User: The target is a YrhB family protein from Streptomyces. Its site combines helices, a strand and nearby loop residues, and the binder is a nanobody.

Target: MIEREAAVRAVEEQLERDYQQWRAVSVNATRMAVVRVEEHELVWIVSWQSEEFVRTRNSGYMLVGNGPYLVDRVDGGLHQIGVVR

Starting binder: QLQLVESGGGLVQPGGSLRLSCEASGFTSSLTYNWWYRQAPGKQRELVAFIRISGSTTYADSVKGRFTISRDNAKNTVYLQMNSLRPEDTAIYYCAKRLVYDSDGDIYWGKGTPVTVSS

The two are predicted to dock like this:
């Protein structure tokens, strides 16, 4: 079973990869960080936001149109919810 | 009950070094983001260094290569190693911590430790 700390670390690593891809095509890309982790029977639900929101709680830094990552508690597989078409 | 206490500040000559410590008490989780910011008289607060849950770091351009943020989970302490200090590094240095919980976590701030770089 994948523990809470391992799920958070896996999502943080994915957010770094997401940032590097985003930065490659946009000067406006910003780094992202985990804001919340919620336990479910089969998954961890890991919500994330901009690093500046994490450090300030200022809603002006909130990213929109994004969904949390799910981490499979058995095998650690990552899936993202709330895809913008 | 949750507290952050900075120490290690003081007066140092240009080119000198200081190591700041940020000791946390009452915290039970290592799922935290930690950072240092500083504020000089008459200036806005400036992010200095940020350490993530994974241990990866980000620094302000003005301190890259001179400052290092690190942590020791066994001591519940975050450090800022400051080398090659310059007069423009003179400020009050504050540490901060944010916890990751099932809900949005609170941000905790220390009271600050002053650093003066002067001949």

Advisor: The site mixes charged side chains with nonpolar ones, including target Val8, Val35, Phe53 and Val54. Every structure and outcome here is computed, with no binding measured. Numbering is sequential along each chain, not an antibody scheme.

User: Each trial changes the incumbent, the best binder so far. Is phenylalanine 50 to glutamine, arginine 98 to tyrosine and aspartate 104 to leucine an upgrade?

Advisor: Yes, a predicted upgrade, and the new incumbent. In CDR3, Tyr98 removes a positive charge near target Arg57 and hydrogen-bonds to the target's Val35 backbone. Leu104 trades a salt bridge with target Arg36 for packing against Val35, Phe53 and Arg57. In CDR2, Gln50 swaps packing for a hydrogen bond to target Glu51. Less repulsion may help, but no change is isolated.

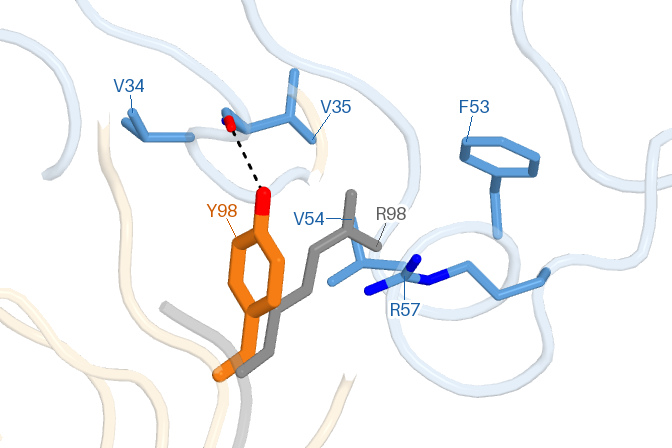
Arginine 98 to tyrosine near target Val35, Val54 and Arg57, with the old side chain gray, the new orange and the target blue. In every panel, a dashed line is a polar contact in that particular model; a bond that most other predictions lack is treated as absent in the text.

User: Explain briefly how serine 54 to threonine with isoleucine 107 to threonine affects binding.

Advisor: It boosts predicted binding, and both carry forward. Binder Thr54 keeps serine's hydrogen bonds to target Glu12 and adds packing against Arg9 and Glu12, plausibly through its extra methyl. Binder Thr107 exchanges packing against target arginines for a hydrogen bond to the target's Val54 backbone.

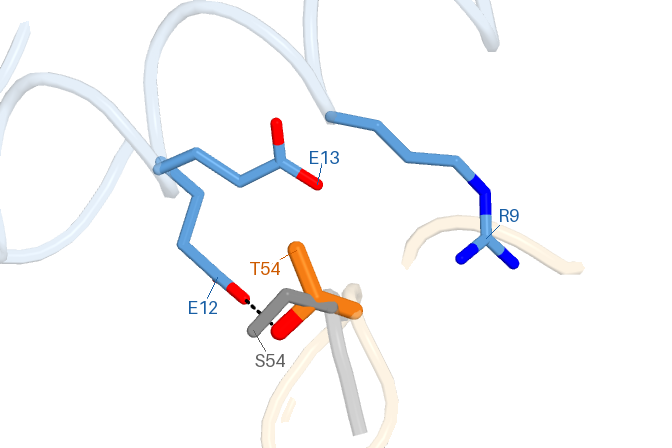
Serine 54 to threonine beside target Arg9 and Glu12.

User: Suppose leucine 31 to methionine, arginine 52 to tyrosine and aspartate 102 to glutamate were present. Would the binder be poorer?

Advisor: Yes, predicted poorer. In CDR1, Met31 keeps leucine's helix contacts. Binder Tyr52 replaces a salt bridge to target Glu51 with packing and a hydrogen bond, a loss that may outweigh binder Glu102's new bridge to target Arg4.

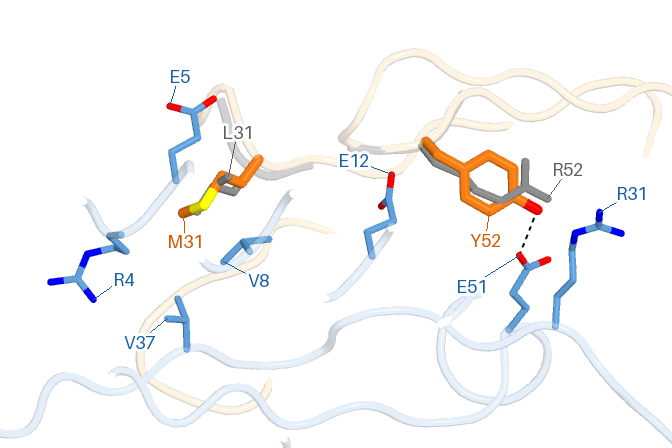
Leucine 31 to methionine and arginine 52 to tyrosine near target Val8 and Glu51.

User: Would adopting tyrosine 33 to lysine, isoleucine 53 to threonine and glycine 105 to aspartate improve our hit?

Advisor: No, a large predicted setback, with no reliable pose to explain it. In the incumbent, Tyr33 and Ile53 cover target Ala33 and Val8, which polar replacements may do poorly.

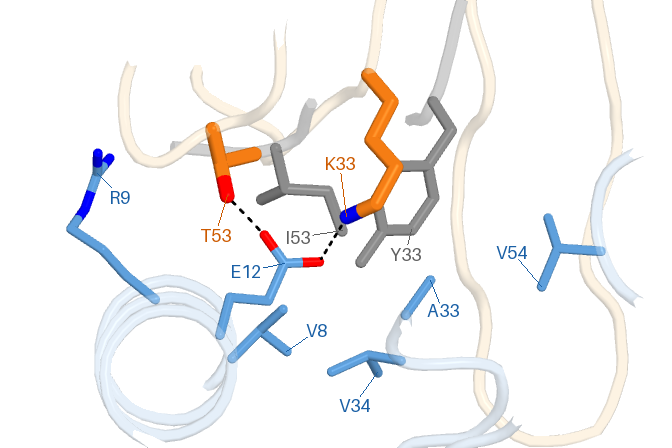
Tyrosine 33 to lysine and isoleucine 53 to threonine near target Val8, Glu12 and Ala33.

User: Does tryptophan 35 to tyrosine, leucine 104 to aspartate and threonine 107 to glutamate compromise binding?

Advisor: No, it is predicted to roughly match the incumbent, which stays. Binder positions 35 and 107 lose contact with target Val54. Binder Asp104 gives up packing but regains its salt bridge to target Arg36, perhaps compensating.

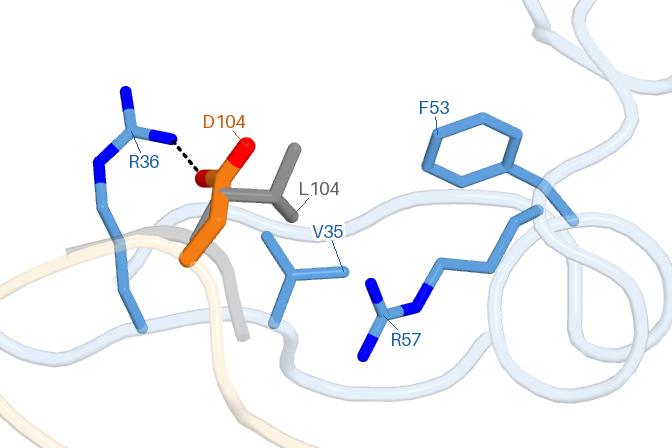
Leucine 104 to aspartate among target Val35, Arg36 and Phe53.

User: Is tyrosine 98 to tryptophan, aspartate 102 to valine and serine 103 to glutamine an upgrade?

Advisor: No, a steep predicted downgrade, with the binder's placement uncertain. The incumbent's Asp102 and Ser103 only graze the target, so suspicion falls on the bulkier tryptophan, which lacks the hydroxyl that reaches target Val35.

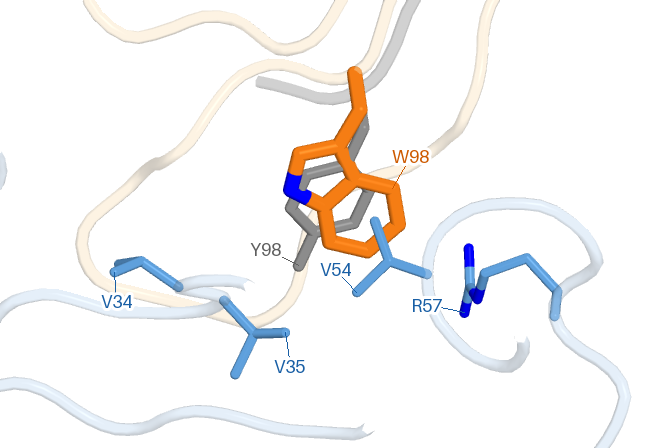
Tyrosine 98 to tryptophan near target Val35 and Val54.

User: Explain how tryptophan 35 to tyrosine with tyrosine 98 to threonine affects binding.

Advisor: It erodes predicted binding. Binder Tyr35 loses target Val54, and the short threonine no longer reaches target Val35. Binder Leu104 also loses packing, suggesting that Tyr98 supports it.

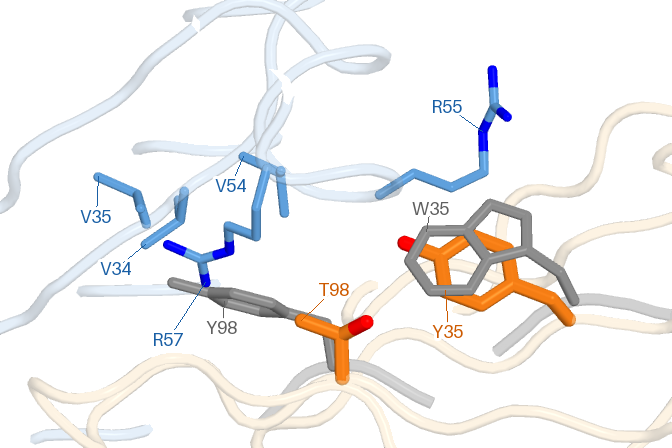
Tyrosine 98 to threonine and tryptophan 35 to tyrosine near target Val54 and Arg55.

User: Suppose glutamine 50 to phenylalanine were present. Would the binder be poorer?

Advisor: No, predicted better, and it becomes the incumbent. The restored ring rests against target Glu51 and Arg55, while binder Tyr37 loses some contact with Arg55. Covering the carbon stems of these charged residues seems worth more than glutamine's hydrogen bond, so the first trial probably gains despite Gln50.

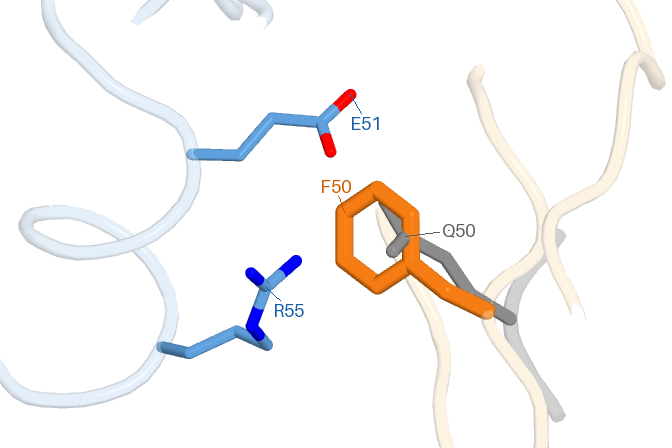
Glutamine 50 to phenylalanine beside target Glu51 and Arg55.

User: Would adopting serine 103 to aspartate improve our hit?

Advisor: No, it is a lateral move in the predictions, and is not kept. Either residue only brushes target Val35 and Arg36, and the new charge forms no salt bridge.

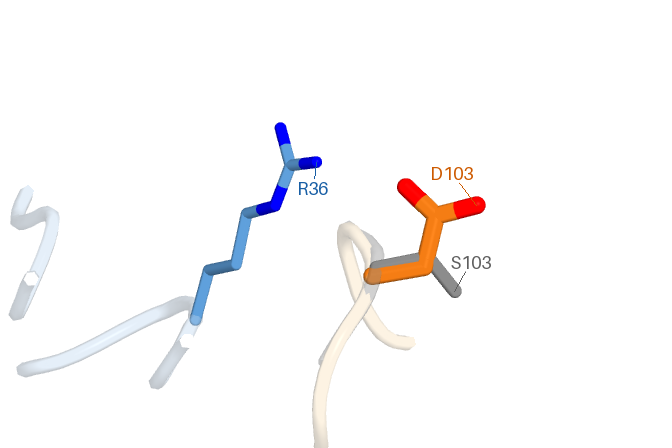
Serine 103 to aspartate near target Arg36.

User: Does isoleucine 53 to valine with tyrosine 98 to arginine compromise binding?

Advisor: Yes, predicted binding suffers severely, and no dependable pose emerges. Valine may cover target Val8 less fully, and arginine could restore repulsion with target Arg57.

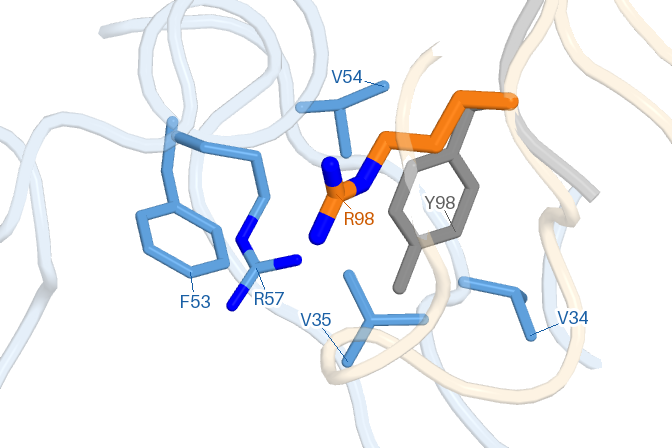
Tyrosine 98 to arginine, overlaid on the incumbent's pose, near target Val54 and Arg57.

User: Is serine 30 to proline, tryptophan 35 to tyrosine and tyrosine 101 to leucine an upgrade?

Advisor: No, a large predicted downgrade. Proline loses the hydrogen bond to target Glu5 and may constrain CDR1. Binder Tyr35 trades packing against target Val54 for a bond to its backbone, while binder Leu101 keeps the backbone pairing with target Val37. Blame cannot be apportioned.

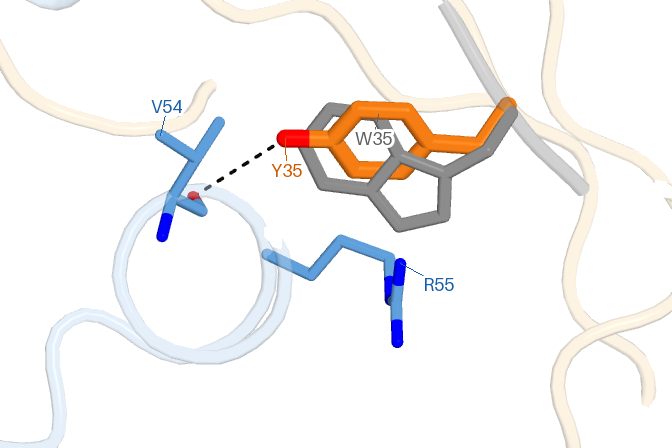
Tryptophan 35 to tyrosine beside target Val54 and Arg55.

User: Explain how leucine 31 to tyrosine, tyrosine 98 to leucine and tyrosine 101 to glutamate affect binding.

Advisor: They sharply erode predicted binding, leaving no trustworthy structure. Leucine's side chain cannot hydrogen-bond to target Val35, and a ring at binder position 31 might crowd the target helix.

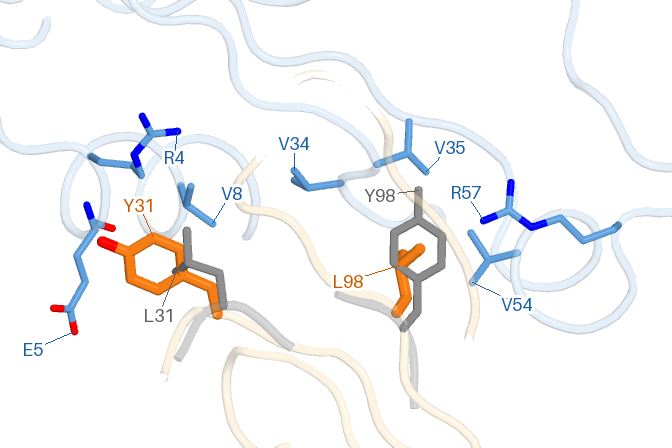
Tyrosine 98 to leucine and leucine 31 to tyrosine near target Val35 and Val8.

User: Suppose phenylalanine 50 to glutamine, isoleucine 53 to valine and leucine 104 to histidine were present. Would the binder be poorer?

Advisor: Yes, predicted far poorer. Glutamine forfeits the ring's packing, valine loses a backbone bond to target Arg9, and histidine leaves target Phe53 and Arg57. New hydrogen bonds to target Glu51 and Arg36 apparently cannot compensate.

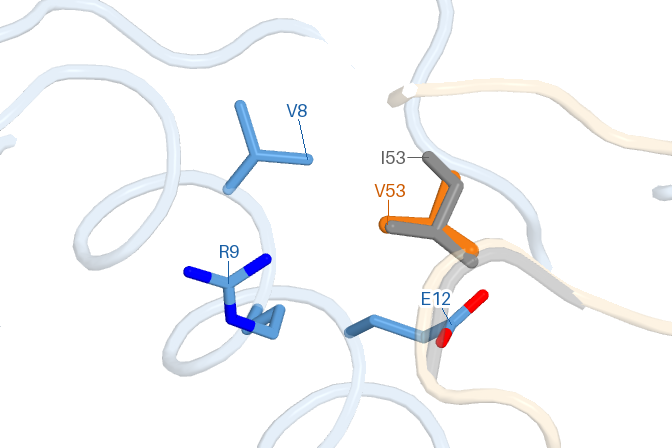
Isoleucine 53 to valine beside target Val8, Arg9 and Glu12.

User: Would adopting phenylalanine 50 to lysine and threonine 54 to histidine improve our hit?

Advisor: No, a major predicted setback, with contacts too uncertain to read. Lysine could repel target Arg55, and histidine may not fit threonine's place against target Glu12.

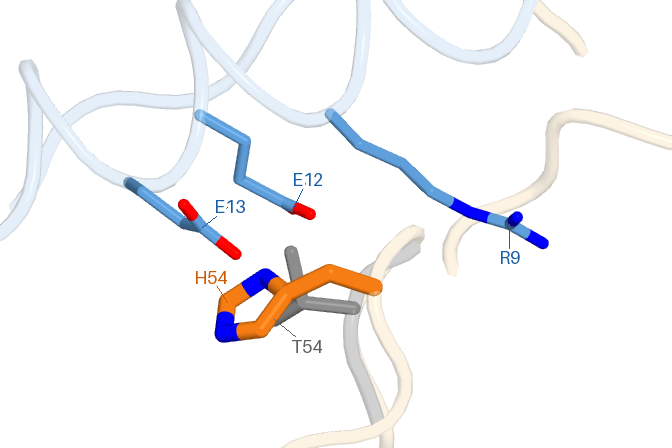
Threonine 54 to histidine near target Arg9 and Glu12.

User: Does serine 103 to alanine compromise binding?

Advisor: No, predicted binding is about equal, and the incumbent stays. Both residues scarcely reach the target strand, so the hydroxyl seems dispensable.

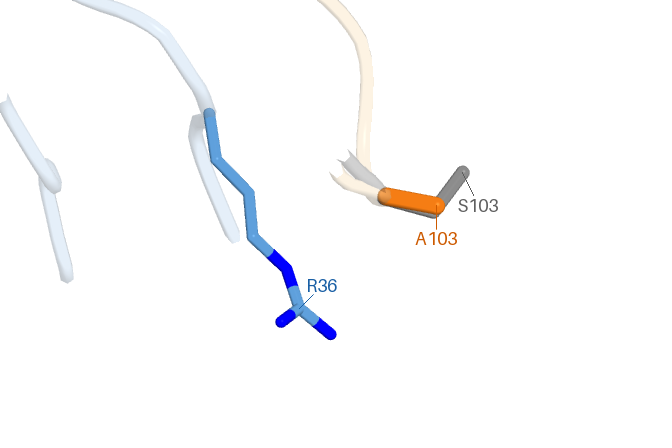
Serine 103 to alanine near target Arg36.

User: Is arginine 52 to serine, threonine 54 to aspartate and threonine 107 to arginine an upgrade?

Advisor: No, a heavy predicted downgrade. Serine reduces the salt bridge with target Glu51 to a hydrogen bond. Aspartate leaves target Glu12 for Arg31, and the new arginine lies near target Arg57, suggesting repulsion at both places. CDR1 also loses target Arg4 and Glu5.

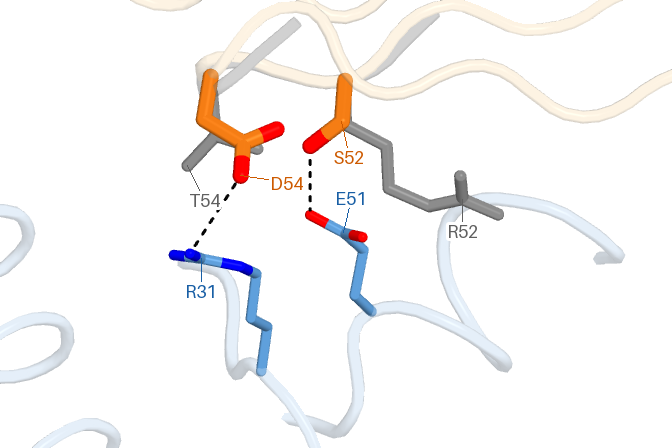
Threonine 54 to aspartate and arginine 52 to serine near target Arg31 and Glu51, with the old binder overlaid on the new pose.

User: Explain how tyrosine 33 to histidine affects binding.

Advisor: It erodes predicted binding. The smaller ring keeps the hydrogen bond to the target's Val34 backbone but loses target Glu12, as do the backbones of binder Ile53 and Thr54. Tyrosine appears to organize that network.

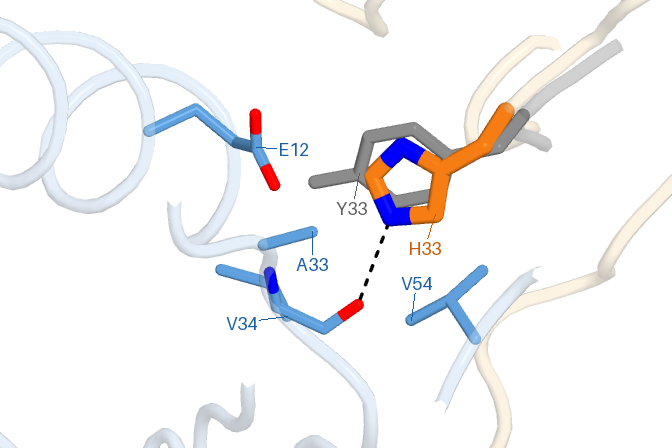
Tyrosine 33 to histidine among target Glu12, Ala33 and Val34.

User: Suppose arginine 52 to glutamate, valine 100 to phenylalanine and serine 103 to tryptophan were present. Would the binder be poorer?

Advisor: Yes, predicted much poorer, without a credible pose. Glutamate would face the like charge of target Glu51, and phenylalanine may overfill valine's spot against the target strand.

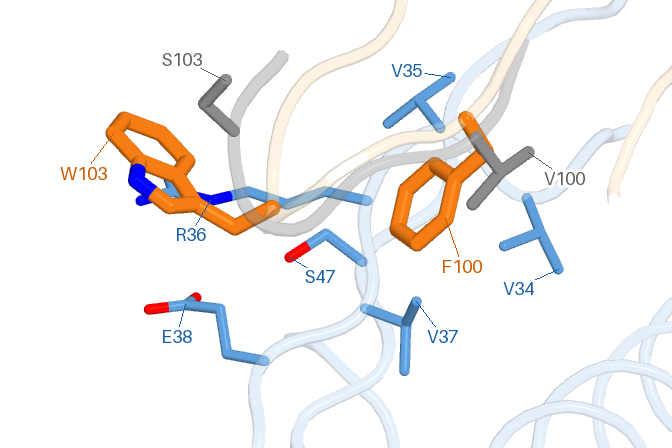
Valine 100 to phenylalanine and serine 103 to tryptophan, overlaid on the incumbent's pose, along target Val34 to Glu38.

User: Which design is best overall?

Advisor: The one carrying serine 54 to threonine, arginine 98 to tyrosine, aspartate 104 to leucine and isoleucine 107 to threonine, with Phe50 restored. It is predicted to be far better than the start.

Final binder: QLQLVESGGGLVQPGGSLRLSCEASGFTSSLTYNWWYRQAPGKQRELVAFIRITGSTTYADSVKGRFTISRDNAKNTVYLQMNSLRPEDTAIYYCAKYLVYDSLGDTYWGKGTPVTVSS

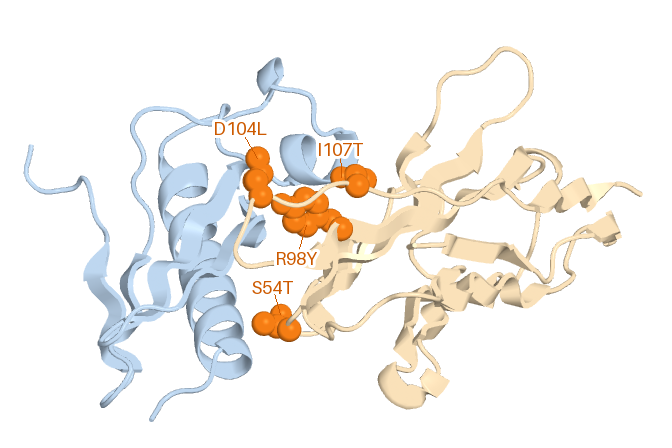
The final complex, with the target pale blue, the binder pale orange and side chains differing from the start as orange spheres.

User: What does this target want from a binder?

Advisor: The predictions favor nonpolar packing combined with well-placed hydrogen bonds. Single changes give the clearest support to binder Phe50, against target Glu51 and Arg55, and binder Tyr33, linking target Glu12 and Val34.

Grouped changes point less firmly to binder Tyr98 and a compact Val100 at the strand, Leu31, Ile53 and Thr54 along the first helix, Arg52 opposite target Glu51, and binder Thr107 at the target's Val54 backbone. Binder position 104 suits leucine, though aspartate holds level in one combination, and position 103 accepts serine, alanine or aspartate.

The predictions favor avoiding smaller or charged replacements for the binder's rings at 33, 50 and 98, and like charges facing target Glu12, Glu51, Arg55 or Arg57.